# Designing a minibinder for a bacterial DNA methyltransferase

The target was a bacterial site-specific DNA-methyltransferase (adenine-specific).

Target sequence: MFNSPLRYPGGKNKLTAFFAKICADNNVNGHYVEPYSGGASVALFLLMEGIVKRITINDMDRSIYAFWYSVLNHTEDLCSLIEETPLDIPNWRLQKAVQQNKEHSNLLDLGFSTLFLNRTNRSGIINGGVIGGIGQHGKYKIDCRFNKTDIIKRIKAIAAYRENIQLFQMDAINLIDLIIIS

Starting binder sequence: MKEIEDLAKKNKIEVPDLEELVDKVEDIEEAIINKAKEENLEVTPLGYFLSIEDDDDDKSIIRAYLTKVLIVKLSNGEPVLIGISLEIFTSKR

Co-folded model of the target and the binder:
């Protein structure tokens, strides 16, 4: 079963089954569009299970866009960053700094920082607090949600479908104009 | 709106600013309907879906999403499925 590399709800069990049934009931087997993609779990599920042939995902948030851009276009460099970066407070502070400069950070560094903070922060909130707190005195530590091997596996599986994935960073209404006209 | 509030109440969840979130989804839905009308295309709105799920990695975290689903049949006959999802909240249980 496929799971997104990002900790985002809305693509698990019940919602994915709902969308699969909608596709079956309405004879949709071609194209699925998410104007607010986030973790893209539903879109990726539909694509990778063969329910639809292509997906369009979009997010105005440069942090989210940069992550998906990196998955699709800088796959090996992203996976190397995941492998090589220690999961500790000094590195957490570095990734926070990348996010604080997100409009000027390059897409690979920003995309990695998005994943890093999504997996090391409480509730997956990019601007939130680190799991376990700065002092790491909490019950759960900074690395408890960051299985490097599993995340790399998920990223590479998604990247194998890059030719069937359209990614945009635009206003959702502009995306609708693009999709419906074409 | 009432269906979403009923589901939230059944699940003992407070949904602050729900009206504002629904308005955002409705703005996108309205844009789809208006654009399809301009192009003489068929649109099938399929209603709202409220998703309330635990985080895979931390069962103490609850996430809720509001999703509106539409199908637009393009001029070549192709049905395109559009899923508009917005996060209502993420909260620790």
């Amino acid at each position: 079963m496929f799971n997104s590399p990002l900790r985002y709800p809305g693509g698990k069990n019940k919602l994915t089954a709902f969308f699969a049934k909608i596709c079956a009931d309405n004879n949709v087997n071609g194209h699925y569009v998410e104007p607010y993609s986030g973790g893209a779990s539903v879109a990726l599920f539909l694509l990778m299970e063969g329910i639809v042939k292509r997906i369009t995902i979009n997010d105005m948030d440069r942090s989210i866009y940069a992550f998906w851009y990196s998955v699709l276009n800088h796959t090996e460099d992203l996976c190397s960053l995941i492998e090589e970066t220690p999961l500790d407070i000094p590195n957490w502070r570095l990734q926070k700094a990348v996010q604080q400069n997100k409009e000027h950070s390059n897409l690979l560094d920003l995309g990695f920082s998005t994943l890093f903070l999504n997996r090391t922060n409480r509730s997956g909130i990019i601007n939130g607090g680190v799991i376990g707190g700065i002092g790491q005195h909490g019950k759960y530590k900074i690395d408890c949600r960051f299985n490097k091997t599993d995340i790399i596996k998920r990223i590479k599986a998604i990247a194998a479908y890059r030719e069937n994935i359209q990614l945009f960073q635009m206003d959702a209404i502009n995306l609708i104009d693009l999709i419906i006209i074409s | 709106m009432k269906e979403i509030e009923d589901l939230a109440k059944k699940n003992k969840i407070e949904v602050p600013d729900l009206e504002e979130l629904v308005d955002k989804v409705e703005d996108i839905e309205e844009a789809i309907i208006n654009k399809a009308k301009e192009e003489n295309l068929e649109v099938t709105p399929l209603g709202y879906f409220l998703s309330i799920e635990d985080d895979d990695d931390d069962k103490s975290i609850i996430r809720a999403y509001l999703t509106k689903v539409l199908i637009v049949k393009l001029s070549n006959g192709e049905p395109v499925l559009i899923g508009i999802s917005l996060e209502i909240f993420t909260s620790k249980r």

All structures and binding outcomes here were computed by a model rather than measured.

## Strand 3 and helix 2

The first design carried A36→Y/T67→V/V80→N. Binder A36 had grazed target I180, T67 had rested on target F19, and V80 on target H31. It was expected to bind about as well as the start, which remained the running best. Y36 and N80 added hydrogen bonds to their partners' backbones, and V67 also reached target L15. The cost of shedding water may have offset the new bonds.

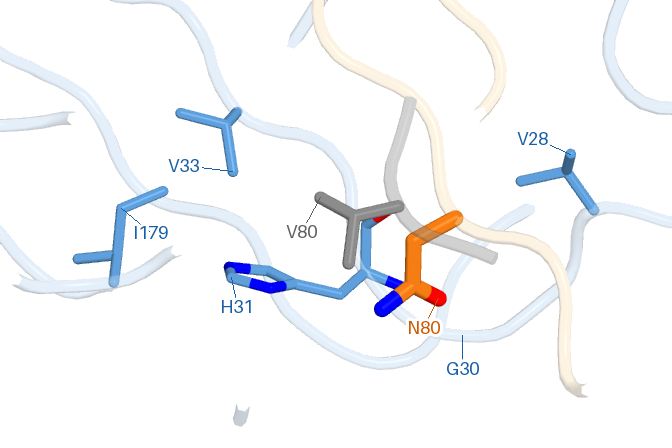
V80→N near target H31 and V33, with the old side chain gray, the new one orange and target residues blue. Each close-up shows one of several predicted models, with close polar atoms joined by dashes; the text counts only contacts that most of the models share.

I32→E replaced a helix 2 residue that lay against target I176. The result was expected to be a far weaker binder. E32 touched target I176 and I180, while binder I28 lost target A172. A carboxylate pressed against isoleucines probably gave up water without finding a compensating charge.

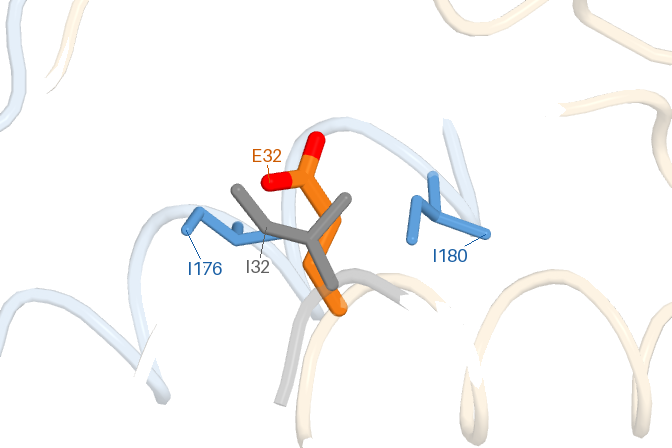
I32→E beside target I176 and I180.

In A36→I/P79→A/L81→Y, binder A36 had skimmed target I180, P79 had touched target V28, and L81 had nestled among target F19, I22 and Y32. This design was expected to be a weaker binder. I36 met target I176 and I180, and A79 held its partner. Y81 kept the backbone pairing with target H31 and V33, but left F19 and hydrogen-bonded to the target backbone at C23 and V28. Tyrosine may have fitted this greasy site poorly, though the other swaps could have contributed.

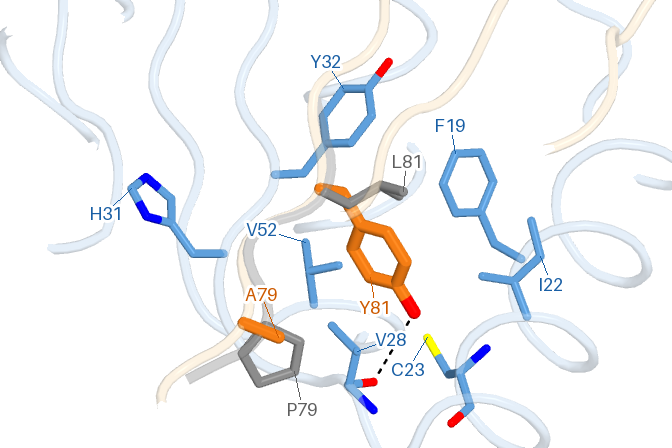
L81→Y/P79→A among target F19, I22, C23, V28 and Y32.

E78→K reversed the charge of a residue that formed a salt bridge with target R54. Expected binding was about the same. K78 found no lasting partner, suggesting that the bridge had been worth little, as is common for ion pairs exposed to water.

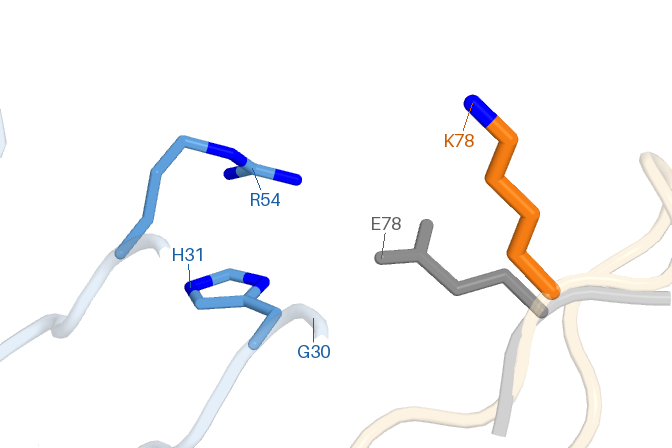
E78→K near target H31 and R54.

## The acidic loop and its flanking strands

Next came D56→Q/I82→E/L86→M. Binder D56 had formed a salt bridge with target K12, I82 had sat against target P35 and I176, and L86 against target Y36. A far weaker binder was expected. Q56 moved to target G10 and E82 to target V33, while M86 retained its partner. Putting charge in a nonpolar site at position 82 was a plausible cause, although its effect could not be separated from the others.

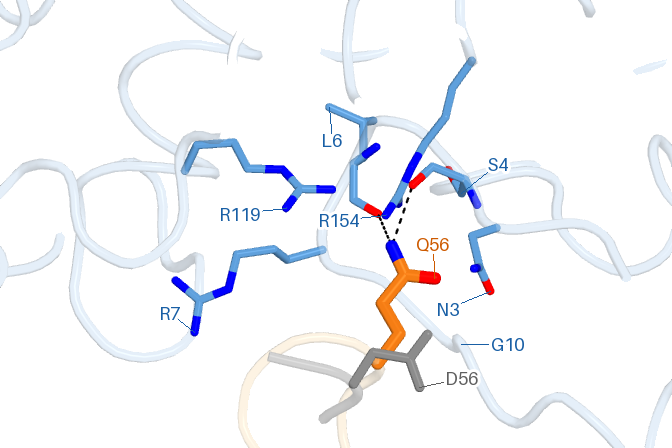
D56→Q near target R7, G10 and R119.

A36→R/L46→I/D57→H altered binder A36, just reaching target I180; L46, on target I22; and D57, which touched target R145 and paired with target R119. The design was expected to be a weaker binder. R36 made no steady contact, I46 stayed on target I22, and H57 turned to target I131 and Y140. Removing an acid near target arginines may have hurt, as may binder L81's accompanying loss of target I22.

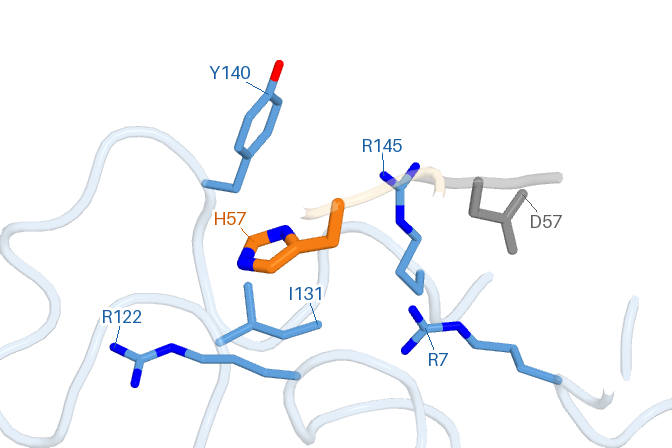
D57→H with target R7, I131, Y140 and R145, the old binder overlaid on the new pose.

I61→L, still made on the starting sequence, changed a strand 2 residue resting on target S123. It was expected to give a stronger binder and became the running best. L61 only brushed that serine, but binder D55 now touched it, F49 reached target K14, and E53 hydrogen-bonded to the backbone of target G10. The benefit seemed indirect: moving the side chain's branch point may have let its neighbours settle differently.

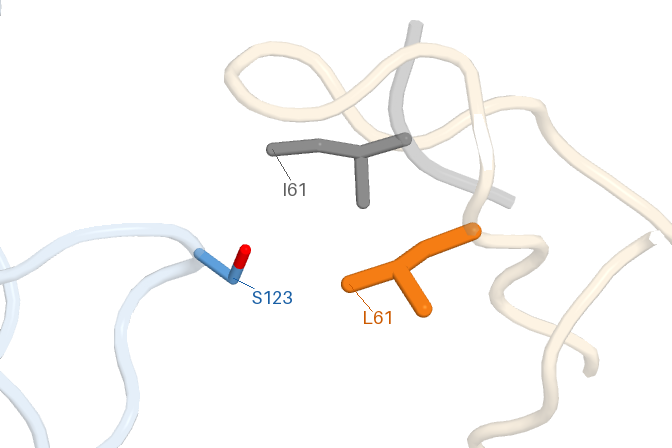
I61→L beside target S123, the old binder overlaid on the new pose.

E53→H replaced a strand 1 glutamate that now touched target P9 and bonded to the target backbone at G10 and G11. Binding was expected to stay much the same, and the swap was not retained. H53 had no persistent contact, and binder E87 lost target P9, so these interactions appeared dispensable.

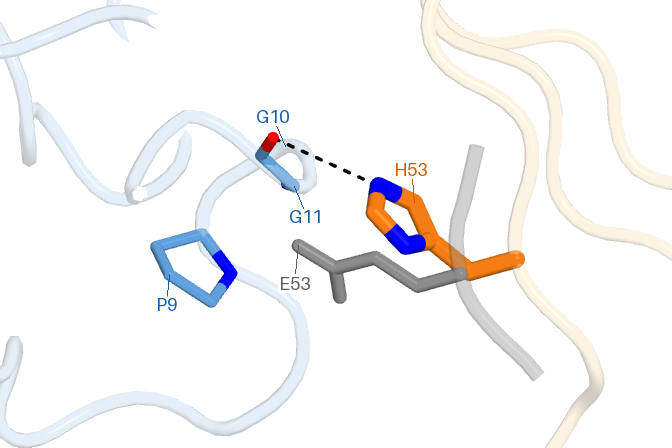
E53→H near target P9, G10 and G11.

## Around target Y36 and S123

Before I28→L/L46→Q/L61→Y, binder I28 had contacted target Y36, A172 and I176, L46 had lain on target I22, and L61 had grazed target S123. The combination was expected to be a stronger binder and became the running best. L28 sat against target P35, Y36 and A172; Q46 kept target I22 and added a hydrogen bond to target N26; Y61 had no stable partner. Better helix packing or the amide pairing could have helped, but no swap was tested alone.

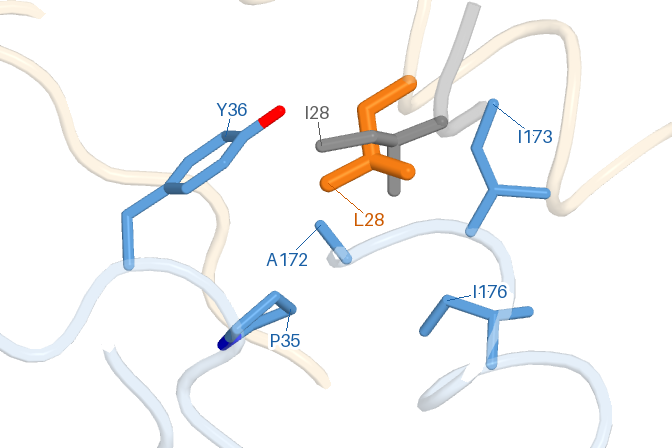
I28→L among target P35, Y36, A172, I173 and I176.

D56→N/L86→E/F89→Y changed binder D56, by now only brushing target R145; L86, on target Y36; and F89, on target S123 and I125. It was expected to be a comparable binder, leaving the running best in place. N56 lacked a steady contact, E86 stayed on target Y36, and Y89 added a hydrogen bond to target S123. Position 86 perhaps tolerated charge because the carboxylate could stay wet.

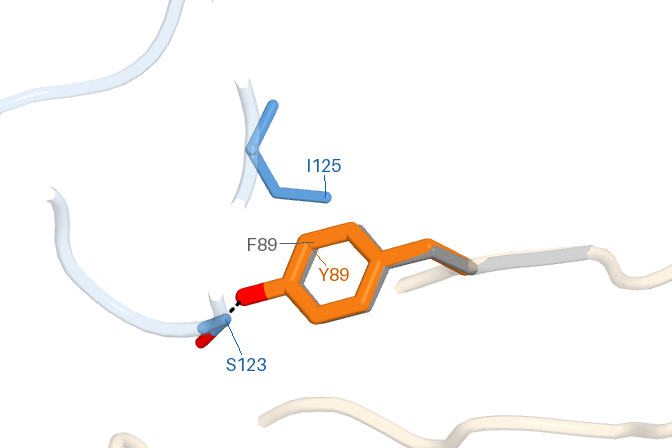
F89→Y beside target S123 and I125.

I84→M exchanged another strand 3 residue lying against target Y36. The model expected a weaker binder. M84 no longer held on to the target, although binder L81 gained target F19. The stiffer, strand-favoring isoleucine probably presented a steadier surface to the aromatic ring than flexible methionine did.

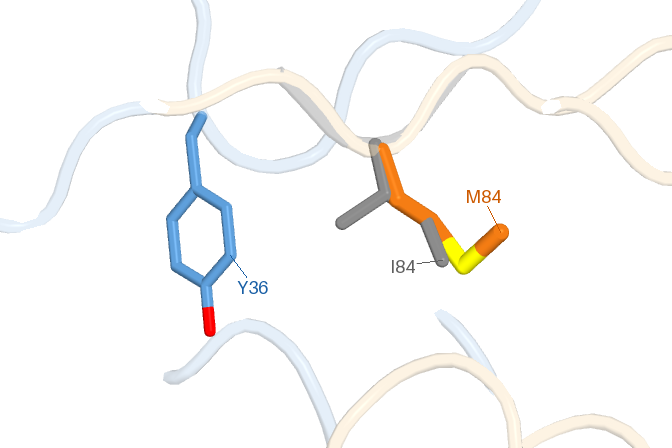
I84→M beside target Y36.

## The sheet facing target K12 to V28

S51→E lengthened a strand 1 residue that scarcely reached target K12. Expected binding was essentially unchanged, so serine stayed. E51 only skimmed target K14, apparently forming no useful ion pair with either lysine.

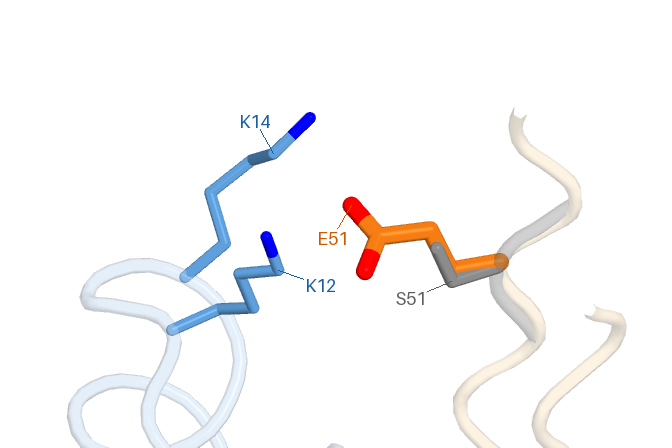
S51→E near target K12 and K14.

P79→K replaced the strand 3 proline resting on target V28. This design was expected to bind about as well as the running best and was set aside. K79 preserved that contact and bonded to the backbone of target N26, while binder I82 lost target I176. Proline, alanine and lysine all reached target V28, suggesting that this contact demanded no particular shape.

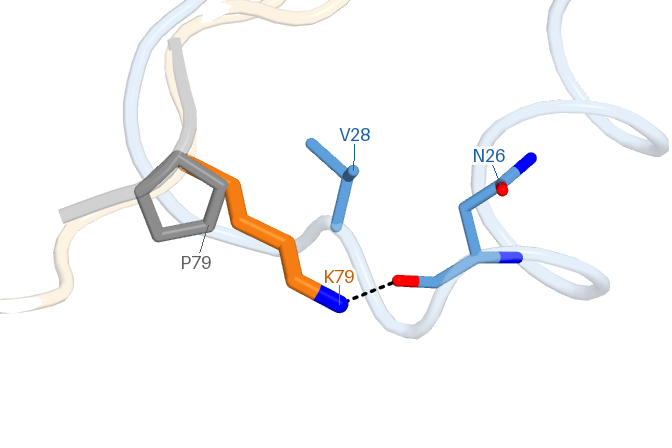
P79→K beside target N26 and V28.

Q46→Y/V69→Y/I82→L involved all three strands. Binder Q46 had engaged target I22 and N26, V69 had sat among target F18, F19 and I22, and I82 against target P35 and I176. The result was expected to be a weaker binder. Y46 kept the hydrogen bond but lost target I22, Y69 retained valine's partners, and L82 shifted to target V33. E82 had made the same shift, hinting that isoleucine's shape mattered, though either tyrosine could also have been responsible.

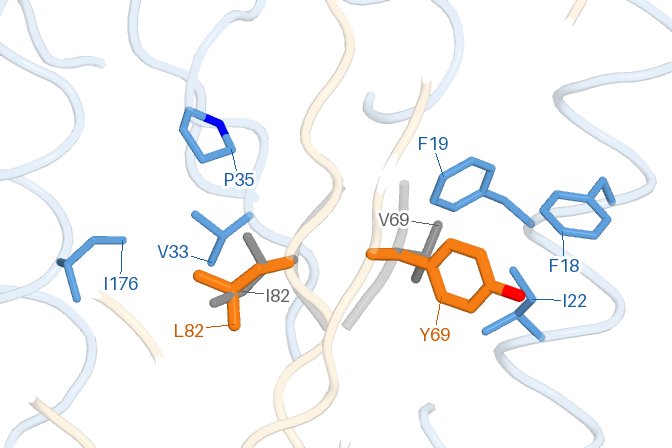
V69→Y/I82→L with target F18, F19, I22, V33, P35 and I176.

Y65→K removed a strand 2 ring that leaned on target P9 and L15. A similar binder was expected, and tyrosine was kept. K65 only grazed both residues, but binder T67 reached target L15 and E53 engaged target G10 and G11, possibly making up the difference.

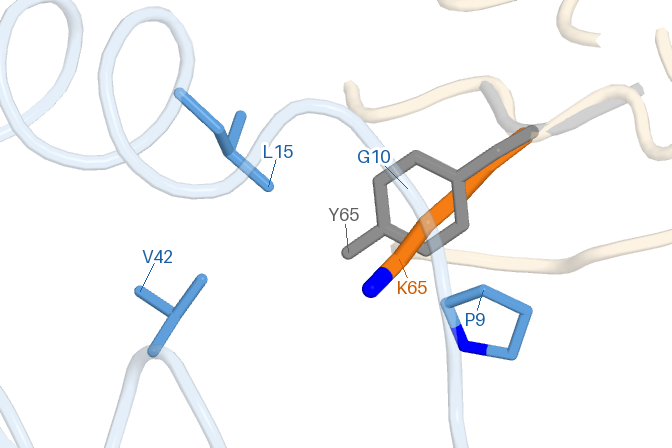
Y65→K near target P9, G10 and L15.

## The whole interface

The best design overall carried I28→L/L46→Q/I61→Y. It was expected to be a far stronger binder than the start, and its interface was modelled with confidence.

Final binder sequence: MKEIEDLAKKNKIEVPDLEELVDKVEDLEEAIINKAKEENLEVTPQGYFLSIEDDDDDKSYIRAYLTKVLIVKLSNGEPVLIGISLEIFTSKR

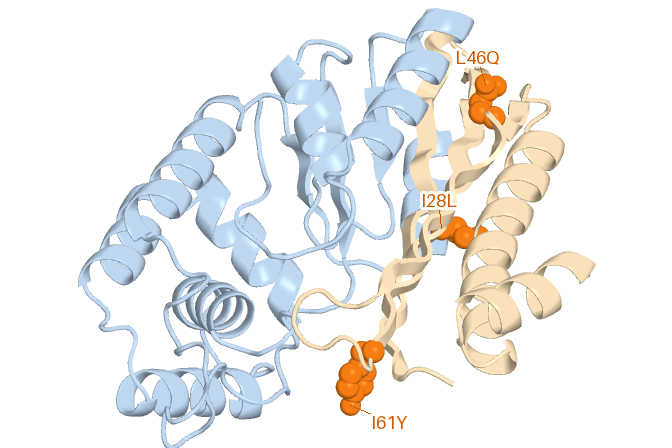
The final complex, with the target pale blue, the binder pale orange and side chains differing from the start as orange spheres.

The predictions favored a binder whose strand 3 paired with the target backbone at H31 and V33, through binder L81 and G83, amid closely fitted nonpolar side chains. Single swaps gave the clearest support for isoleucine at binder 32, against target I176, and at 84, against target Y36. Combined swaps suggested keeping binder L81, I82 and a compact V69, with L28 against target P35 and Y36, Q46 spanning target I22 and N26, and acidic D57 facing target R7 and R145. Binder position 61 needed no firm contact of its own.

Binder positions 51, 53, 65, 78 and 79 tolerated the single swaps tried, and extra hydrogen bonds often brought no predicted gain. The predictions argued against charge at binder 32 and methionine at 84 and, less certainly, against replacing I82, removing the acid at 57, or putting bulky rings at 69 and 81.